Q: The target is a ParB/Sulfiredoxin domain-containing protein from Burkholderiaceae: MKKIIKRSDLTLLRPEQLLPIEEFIKARVQDVSREIEALGCWRYPLLIEQDTHVIMDGHHRWEFALRSALSRVPCLLLDYSRVILASRRAELALSPADVIARGLQRHPYPAKTTRHQLRTPVEFQCDVAHAELRGDDTEREVVVR

The starting design is a 71-residue minibinder: QRSKEEEEEEIRREAERMIRDFEEVLKLFLKLLAKISSGKATEAEVELFGRAGRALRLIARMFHEEFVLAQ

Predicted structure:
């Protein structure tokens, strides 16, 4: 039986707190936009590295959030022990340190370079209403490290 | 199927890459620290300084776990 990811497992972070490590594809951002607007909700959280806020998965939804001026995005915070990282490019070896360093240098990989996959299959039951993500931001979360 | 020598070489290359990643983040960290100490850092640069510091800690922990404790 798959582990269930519930709304209470998610953290809402400000989009500007997140570090991209991959370029996005413009057409894919448009697809994501249409899907979220049609449904009125976000079915899936972004996968985020818990210490650095590197985006492991969800770059197109992140770009959509930035363009929509959302105050929050739904995130599942993870460490790399829970994630399988692979390269989509045979000639490129990748490690979590490579990905983190690249994000901090603000020099993301070309699109379709990395693949991050949860080690344990999960079922997402954690819809977040799109309108909630436009909400008041006076009580933003503070990341303490 | 890899020989023992090939496996050991791959491990060494992985460790060397992680050291280079650490060095790159350290350079950024030190650059931002200098800006903060001189009062010239923007709010975004102060935030990036914190992220770089957390990244250094994380990379050091991964190196220690993977290449020191695992022997």
């Amino acid at each position: 039986m798959k582990k269930i990811i519930k709304r209470s497992d998610l953290t809402l972070l400000r989009p500007e707190q997140l570090l991209p490590i991959e370029e996005f594809i413009k057409a894919r951002v448009q697809d994501v936009s249409r899907e979220i607007e049609a449904l009125g909700c976000w079915r899936y959280p972004l996968l985020i590295e818990q210490d650095t806020h590197v985006i492991m998965d969800g770059h197109h939804r992140w770009e959509f959030a930035l363009r929509s001026a959302l105050s929050r995005v739904p995130c599942l915070l993870l460490d790399y022990s829970r994630v399988i990282l692979a390269s989509r490019r045979a000639e490129l070896a990748l490690s979590p340190a490579d990905v983190i360093a690249r994000g901090l240098q603000r020099h993301p990989y070309p699109a379709k370079t990395t693949r991050h996959q949860l080690r344990t299959p999960v079922e997402f039951q954690c819809d977040v209403a799109h309108a909630e993500l436009r909400g008041d931001d006076t009580e933003r979360e503070v990341v303490v490290r | 199927q890899r020989s023992k020598e090939e496996e050991e070489e791959e491990i060494r290359r992985e460790a060397e890459r992680m050291i280079r990643d650490f060095e790159e983040v350290l350079k950024l960290f030190l650059k931002l620290l200098a800006k903060i100490s001189s009062g010239k850092a923007t709010e975004a640069e102060v935030e990036l300084f914190g992220r770089a510091g957390r990244a250094l800690r994380l990379i050091a922990r991964m190196f220690h776990e993977e290449f020191v404790l695992a022997q």

How does it sit on the target?

A: All structures and outcomes here are computed rather than measured, so real binding may differ. Two binder helices meet the target. On helix 1, V25 and L28 rest against target L104, while R17 forms a salt bridge with target D98. On helix 2, L58, I59 and M62 cover target P96, A97 and I100, and R51, R54 and R61 make polar contacts around target Q17 and D51.

Q: What does A55G do in the binder's helix 2?

A: The modelled interface improves, and this candidate becomes the incumbent. Alanine and glycine both only graze target T52, I100 and L104. Elsewhere, binder E47 gains a salt bridge with target R14, and binder E24 loses a hydrogen bond to target Q105. Removing the methyl group may let the helix settle differently.

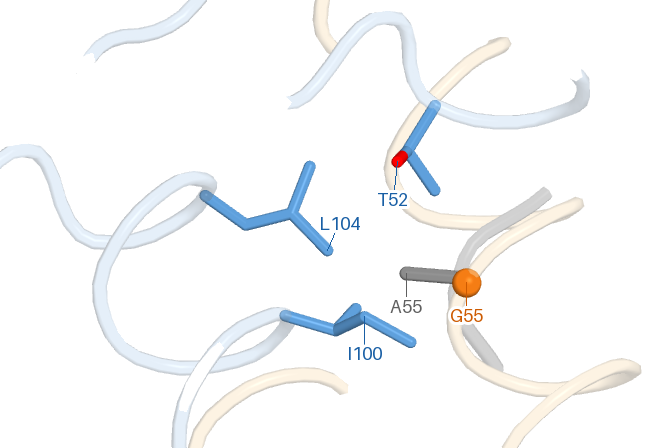
A55G is shown with the old side chain in gray, the new residue in orange, and target T52, I100 and L104 in blue. Dashes in these pictures mark polar contacts in a single prediction; a bond that most other predictions lack is treated as absent in the text.

Q: With G55 carried forward, what about V25S in helix 1?

A: The candidate is far inferior by the score. Valine nestles against target A101 and L104, whereas the serine variant cannot be placed reliably. A small polar group probably suits this hydrophobic patch poorly.

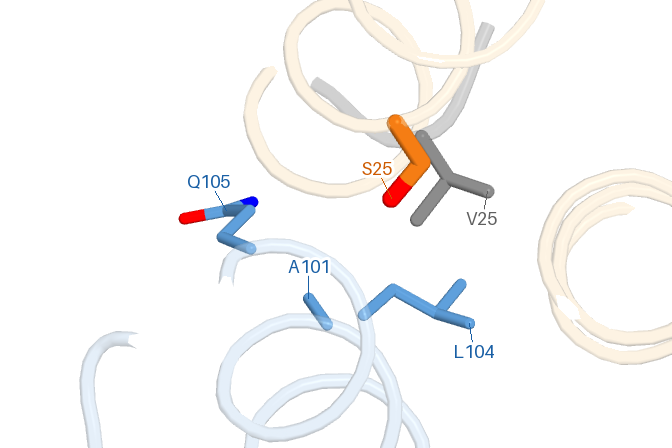
V25S is shown with target A101, L104 and Q105.

Q: And L58H, in helix 2?

A: The modelled interaction gets much weaker. Leucine lies against target E49 and I100. Histidine keeps the I100 contact and hydrogen-bonds to target D51, but leaves E49, while binder R51 loses its packing with target T52. The new bond apparently cannot replace leucine's nonpolar fit.

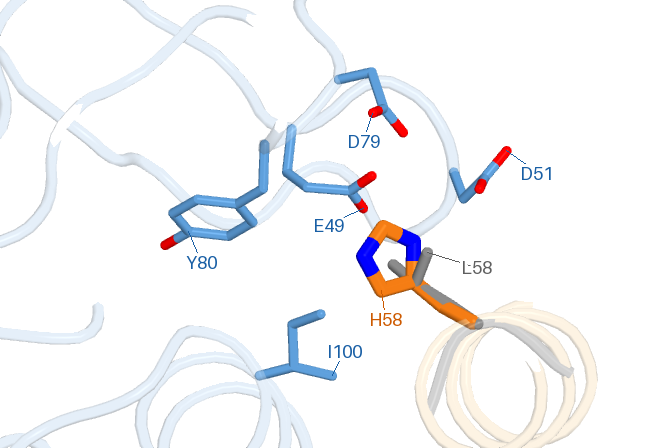
L58H is shown with target E49, D51, D79, Y80 and I100.

Q: How does the charge reversal E14R fare?

A: It is about level by the score, so the incumbent stays. Neither residue at this helix 1 position holds a target contact. Binder M18, E47 and R51 lose contacts with target A97, R14 and T52, respectively, at no evident cost.

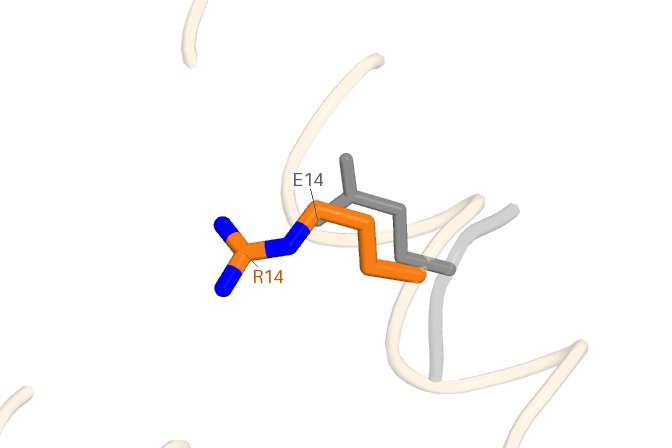
E14R is shown with no target residue close enough to draw.

Q: What happens with E24Y?

A: The candidate is predicted to bind far more weakly. In the incumbent, this helix 1 glutamate hydrogen-bonds through its backbone to target Q105; tyrosine leans against that residue instead. The ring may be hard to accommodate, though the contacts hardly explain so large a loss.

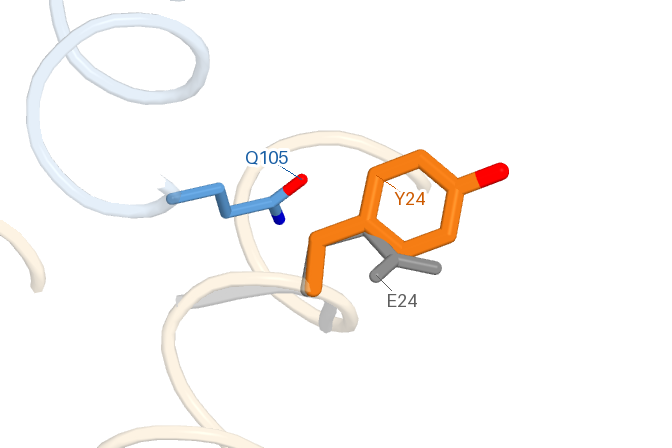
E24Y is shown beside target Q105.

Q: What about G55Q?

A: The modelled interface deteriorates sharply. Glycine sits lightly against target T52, I100 and L104, and with glutamine no dependable arrangement emerges. Since glycine also outdoes alanine, space here is probably very limited.

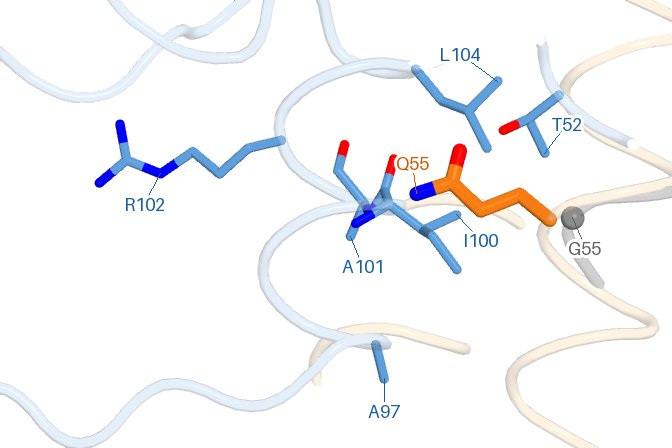
G55Q is laid onto the earlier design's pose, with target T52, A97, I100, A101 and L104.

Q: How does R51K, in helix 2, compare?

A: It is superior by the score and becomes the incumbent, carrying G55 along. Lysine retains arginine's hydrogen bond to the backbone of target Q17 and its contact with T52, but trades packing against Q17 for target H53. Its slimmer tip may fit this loop better while preserving the charge.

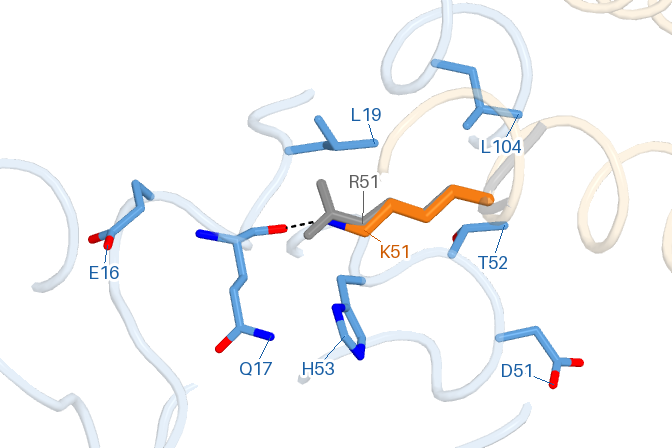
R51K is shown with target Q17, T52, H53 and their neighbours.

Q: What does V68S do on that background?

A: The modelled interaction is essentially unchanged, and valine stays. Neither residue, near the end of helix 2, engages the target consistently.

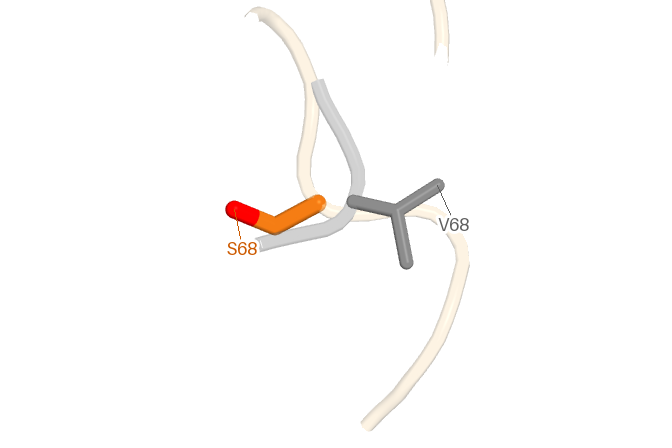
V68S is shown with no target residue in drawing range.

Q: And I19L?

A: The candidate is predicted to bind about as tightly, and is not kept. It reshapes a hydrophobic side chain in helix 1 that has no lasting target contact in either form.

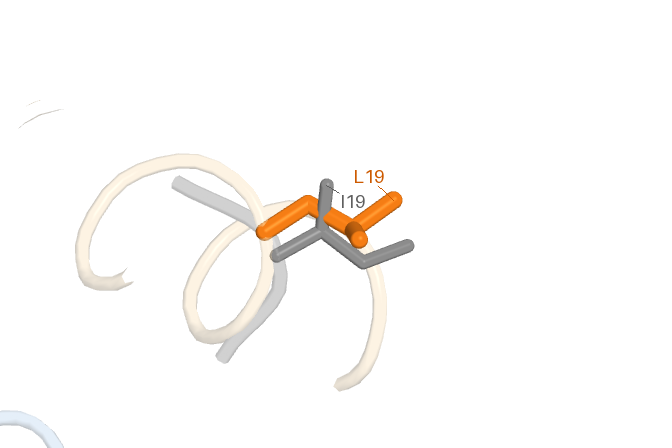
I19L is shown without any nearby target residue.

Q: What about its neighbour, R20A?

A: The modelled interface holds steady, and the incumbent stands. Neither arginine nor alanine maintains a target contact, so this charge seems dispensable.

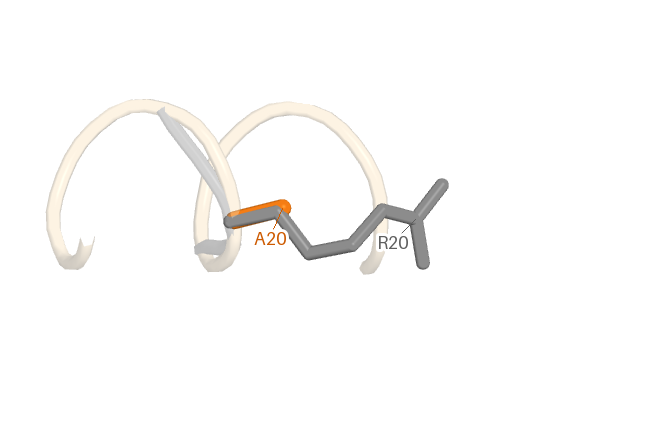
R20A is shown with no target residue near enough to appear.

Q: What comes of A52V in helix 2?

A: It roughly ties by the score and is not adopted. Alanine only brushes target L104, while valine packs against it, and binder E47 gains a hydrogen bond to target Q17. Extra contact does not necessarily bring an advantage.

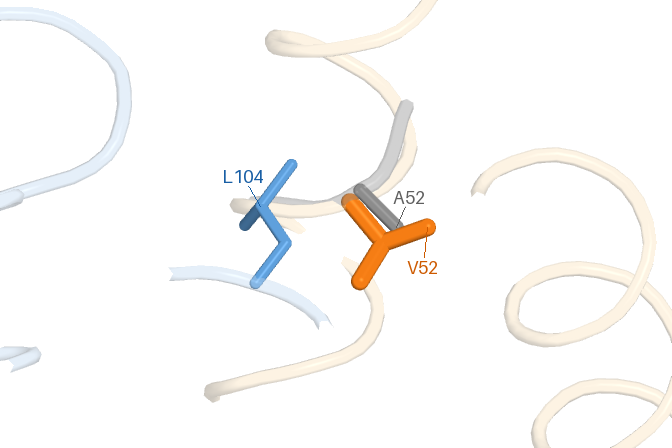
A52V is shown beside target L104.

Q: How does E24L fare?

A: The modelled interaction stays about as strong, so glutamate remains. In this incumbent it rests against target Q105, whereas leucine hydrogen-bonds to Q105 through its own backbone. The charge thus looks unnecessary, and tyrosine's problem may be shape, although that comparison involves an earlier incumbent.

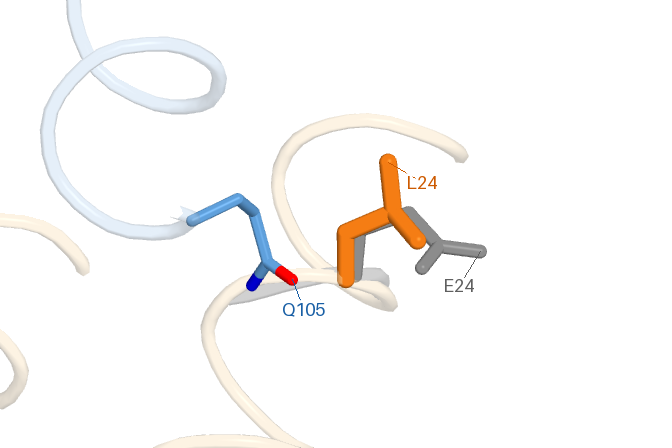
E24L is shown beside target Q105.

Q: And L48H, in helix 2?

A: The candidate is comparable by the score, and leucine stays. Leucine skims target L19, L104 and R106. Histidine packs against the first two and hydrogen-bonds to R106 and the L104 backbone. The cost of taking a polar ring out of water may offset those gains.

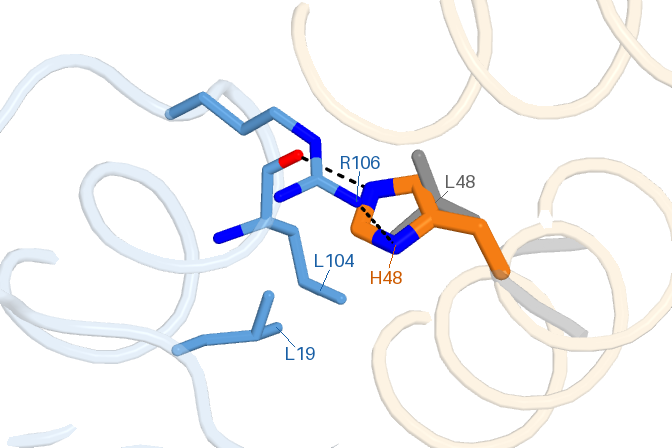
L48H is shown with target L19, L104 and R106.

Q: What does V25W do?

A: The modelled interface deteriorates greatly. Valine's fit against target A101 and L104 gives way to an uncertain placement of the binder. Tryptophan is hydrophobic but probably too large; together with serine, it suggests that both size and nonpolar character matter here.

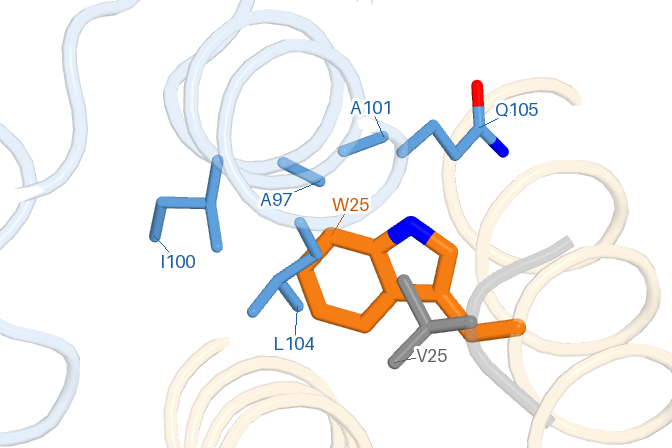
V25W is shown with target A97, I100, A101, L104 and Q105.

Q: What about the substitution R57K?

A: Predicted binding is much the same, and the incumbent stays. This helix 2 position keeps its charge and has no persistent target partner either way.

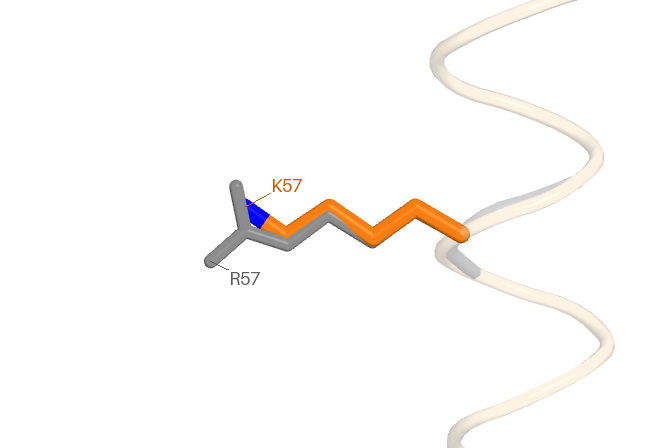
R57K is shown with no target residue close by.

Q: How does M62Y, in helix 2, compare?

A: It is about even by the score and is not carried forward. Methionine touches target Y80 and P96; tyrosine covers P96, A97 and I100, while binder R61 gains a salt bridge with target D79. Either large side chain seems able to cover this surface.

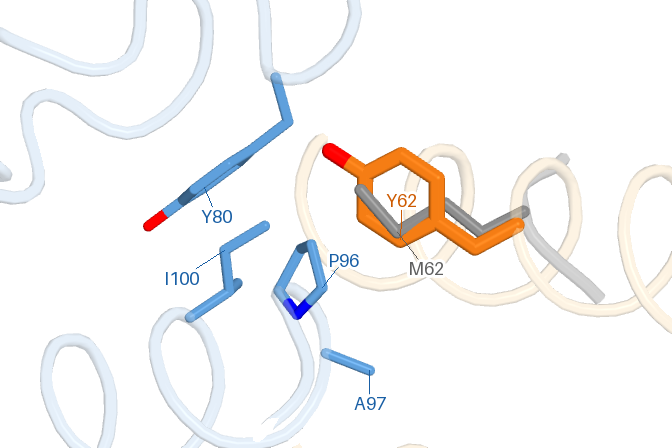
M62Y is shown with target Y80, P96, A97 and I100.

Q: And R54H, on the same helix?

A: The modelled interaction hardly changes, so arginine stays. Both residues lie against target D51, but histidine lacks the hydrogen bond to its backbone. That bond appears to contribute little.

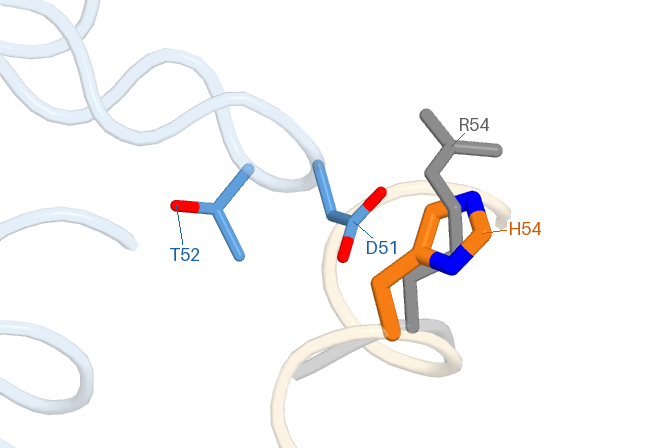
R54H is shown with target D51 and T52.

Q: What happens with M62D?

A: The candidate is predicted to bind more weakly. Methionine's packing against target Y80 and P96 shrinks to a glancing touch on P96, although binder R61 again pairs with target D79. Unlike methionine or tyrosine, aspartate is probably too short and polar for this patch.

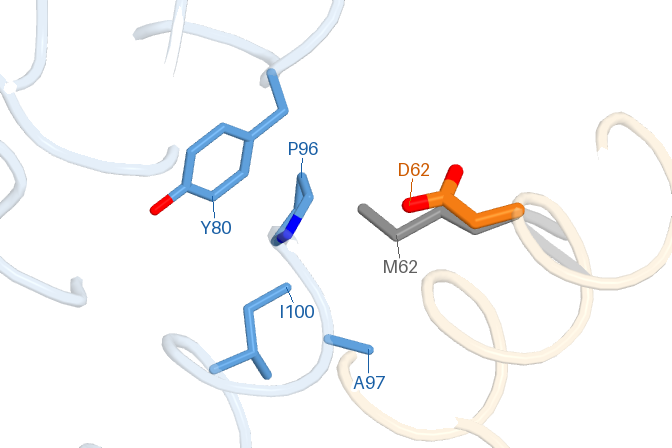
M62D is shown with target Y80, P96, A97 and I100.

Q: What about K51Y?

A: The modelled interaction gets weaker, and lysine stays. Tyrosine still rests on target T52 and H53 and adds a hydrogen bond to H53, but loses the one to the backbone of target Q17. That bond, or the positive charge, may matter, as lysine and arginine both supply them.

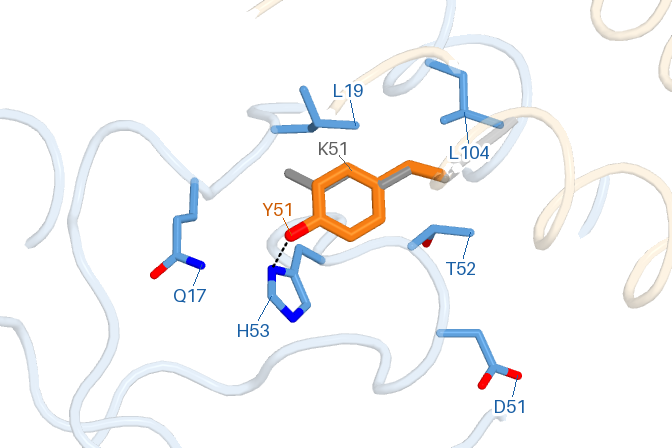
K51Y is shown with target Q17, T52, H53 and their neighbours.

Q: Which design is best overall?

A: The one carrying A55G and R51K. It is far superior to the start by the score, and its interface is predicted with confidence.

Its sequence is: QRSKEEEEEEIRREAERMIRDFEEVLKLFLKLLAKISSGKATEAEVELFGKAGRGLRLIARMFHEEFVLAQ

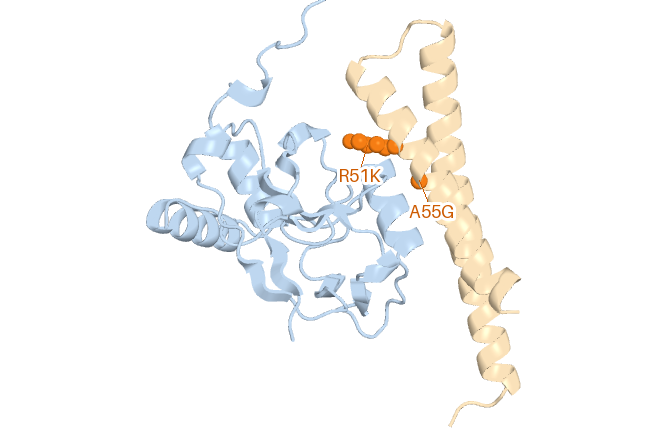
The whole final complex is shown with the target in pale blue, the binder in pale orange and the changed side chains as orange spheres.

Q: What does this target want from a binder?

A: The predictions favor a close nonpolar fit along the target helix from P96 to L104, supplied by binder M18, V25, L28, L58, I59 and M62. On the binder, they favor compact valine at 25, leucine at 58, glycine at 55 and a sizeable packing residue, methionine or tyrosine, at 62.

Around that core, they favor binder K51 reaching the backbone of target Q17 while lying against T52 and H53. Binder R17 and E47 form salt bridges with target D98 and R14, and binder D21 sits against target A97, D98 and A101, though no substitution tests these three binder positions.

The choices to avoid on the binder are serine or tryptophan at 25, glutamine at 55, histidine at 58, aspartate at 62, and tyrosine at 24 or 51. Extra contacts at 48 and 52, like substitutions away from the interface, bring no clear predicted gain.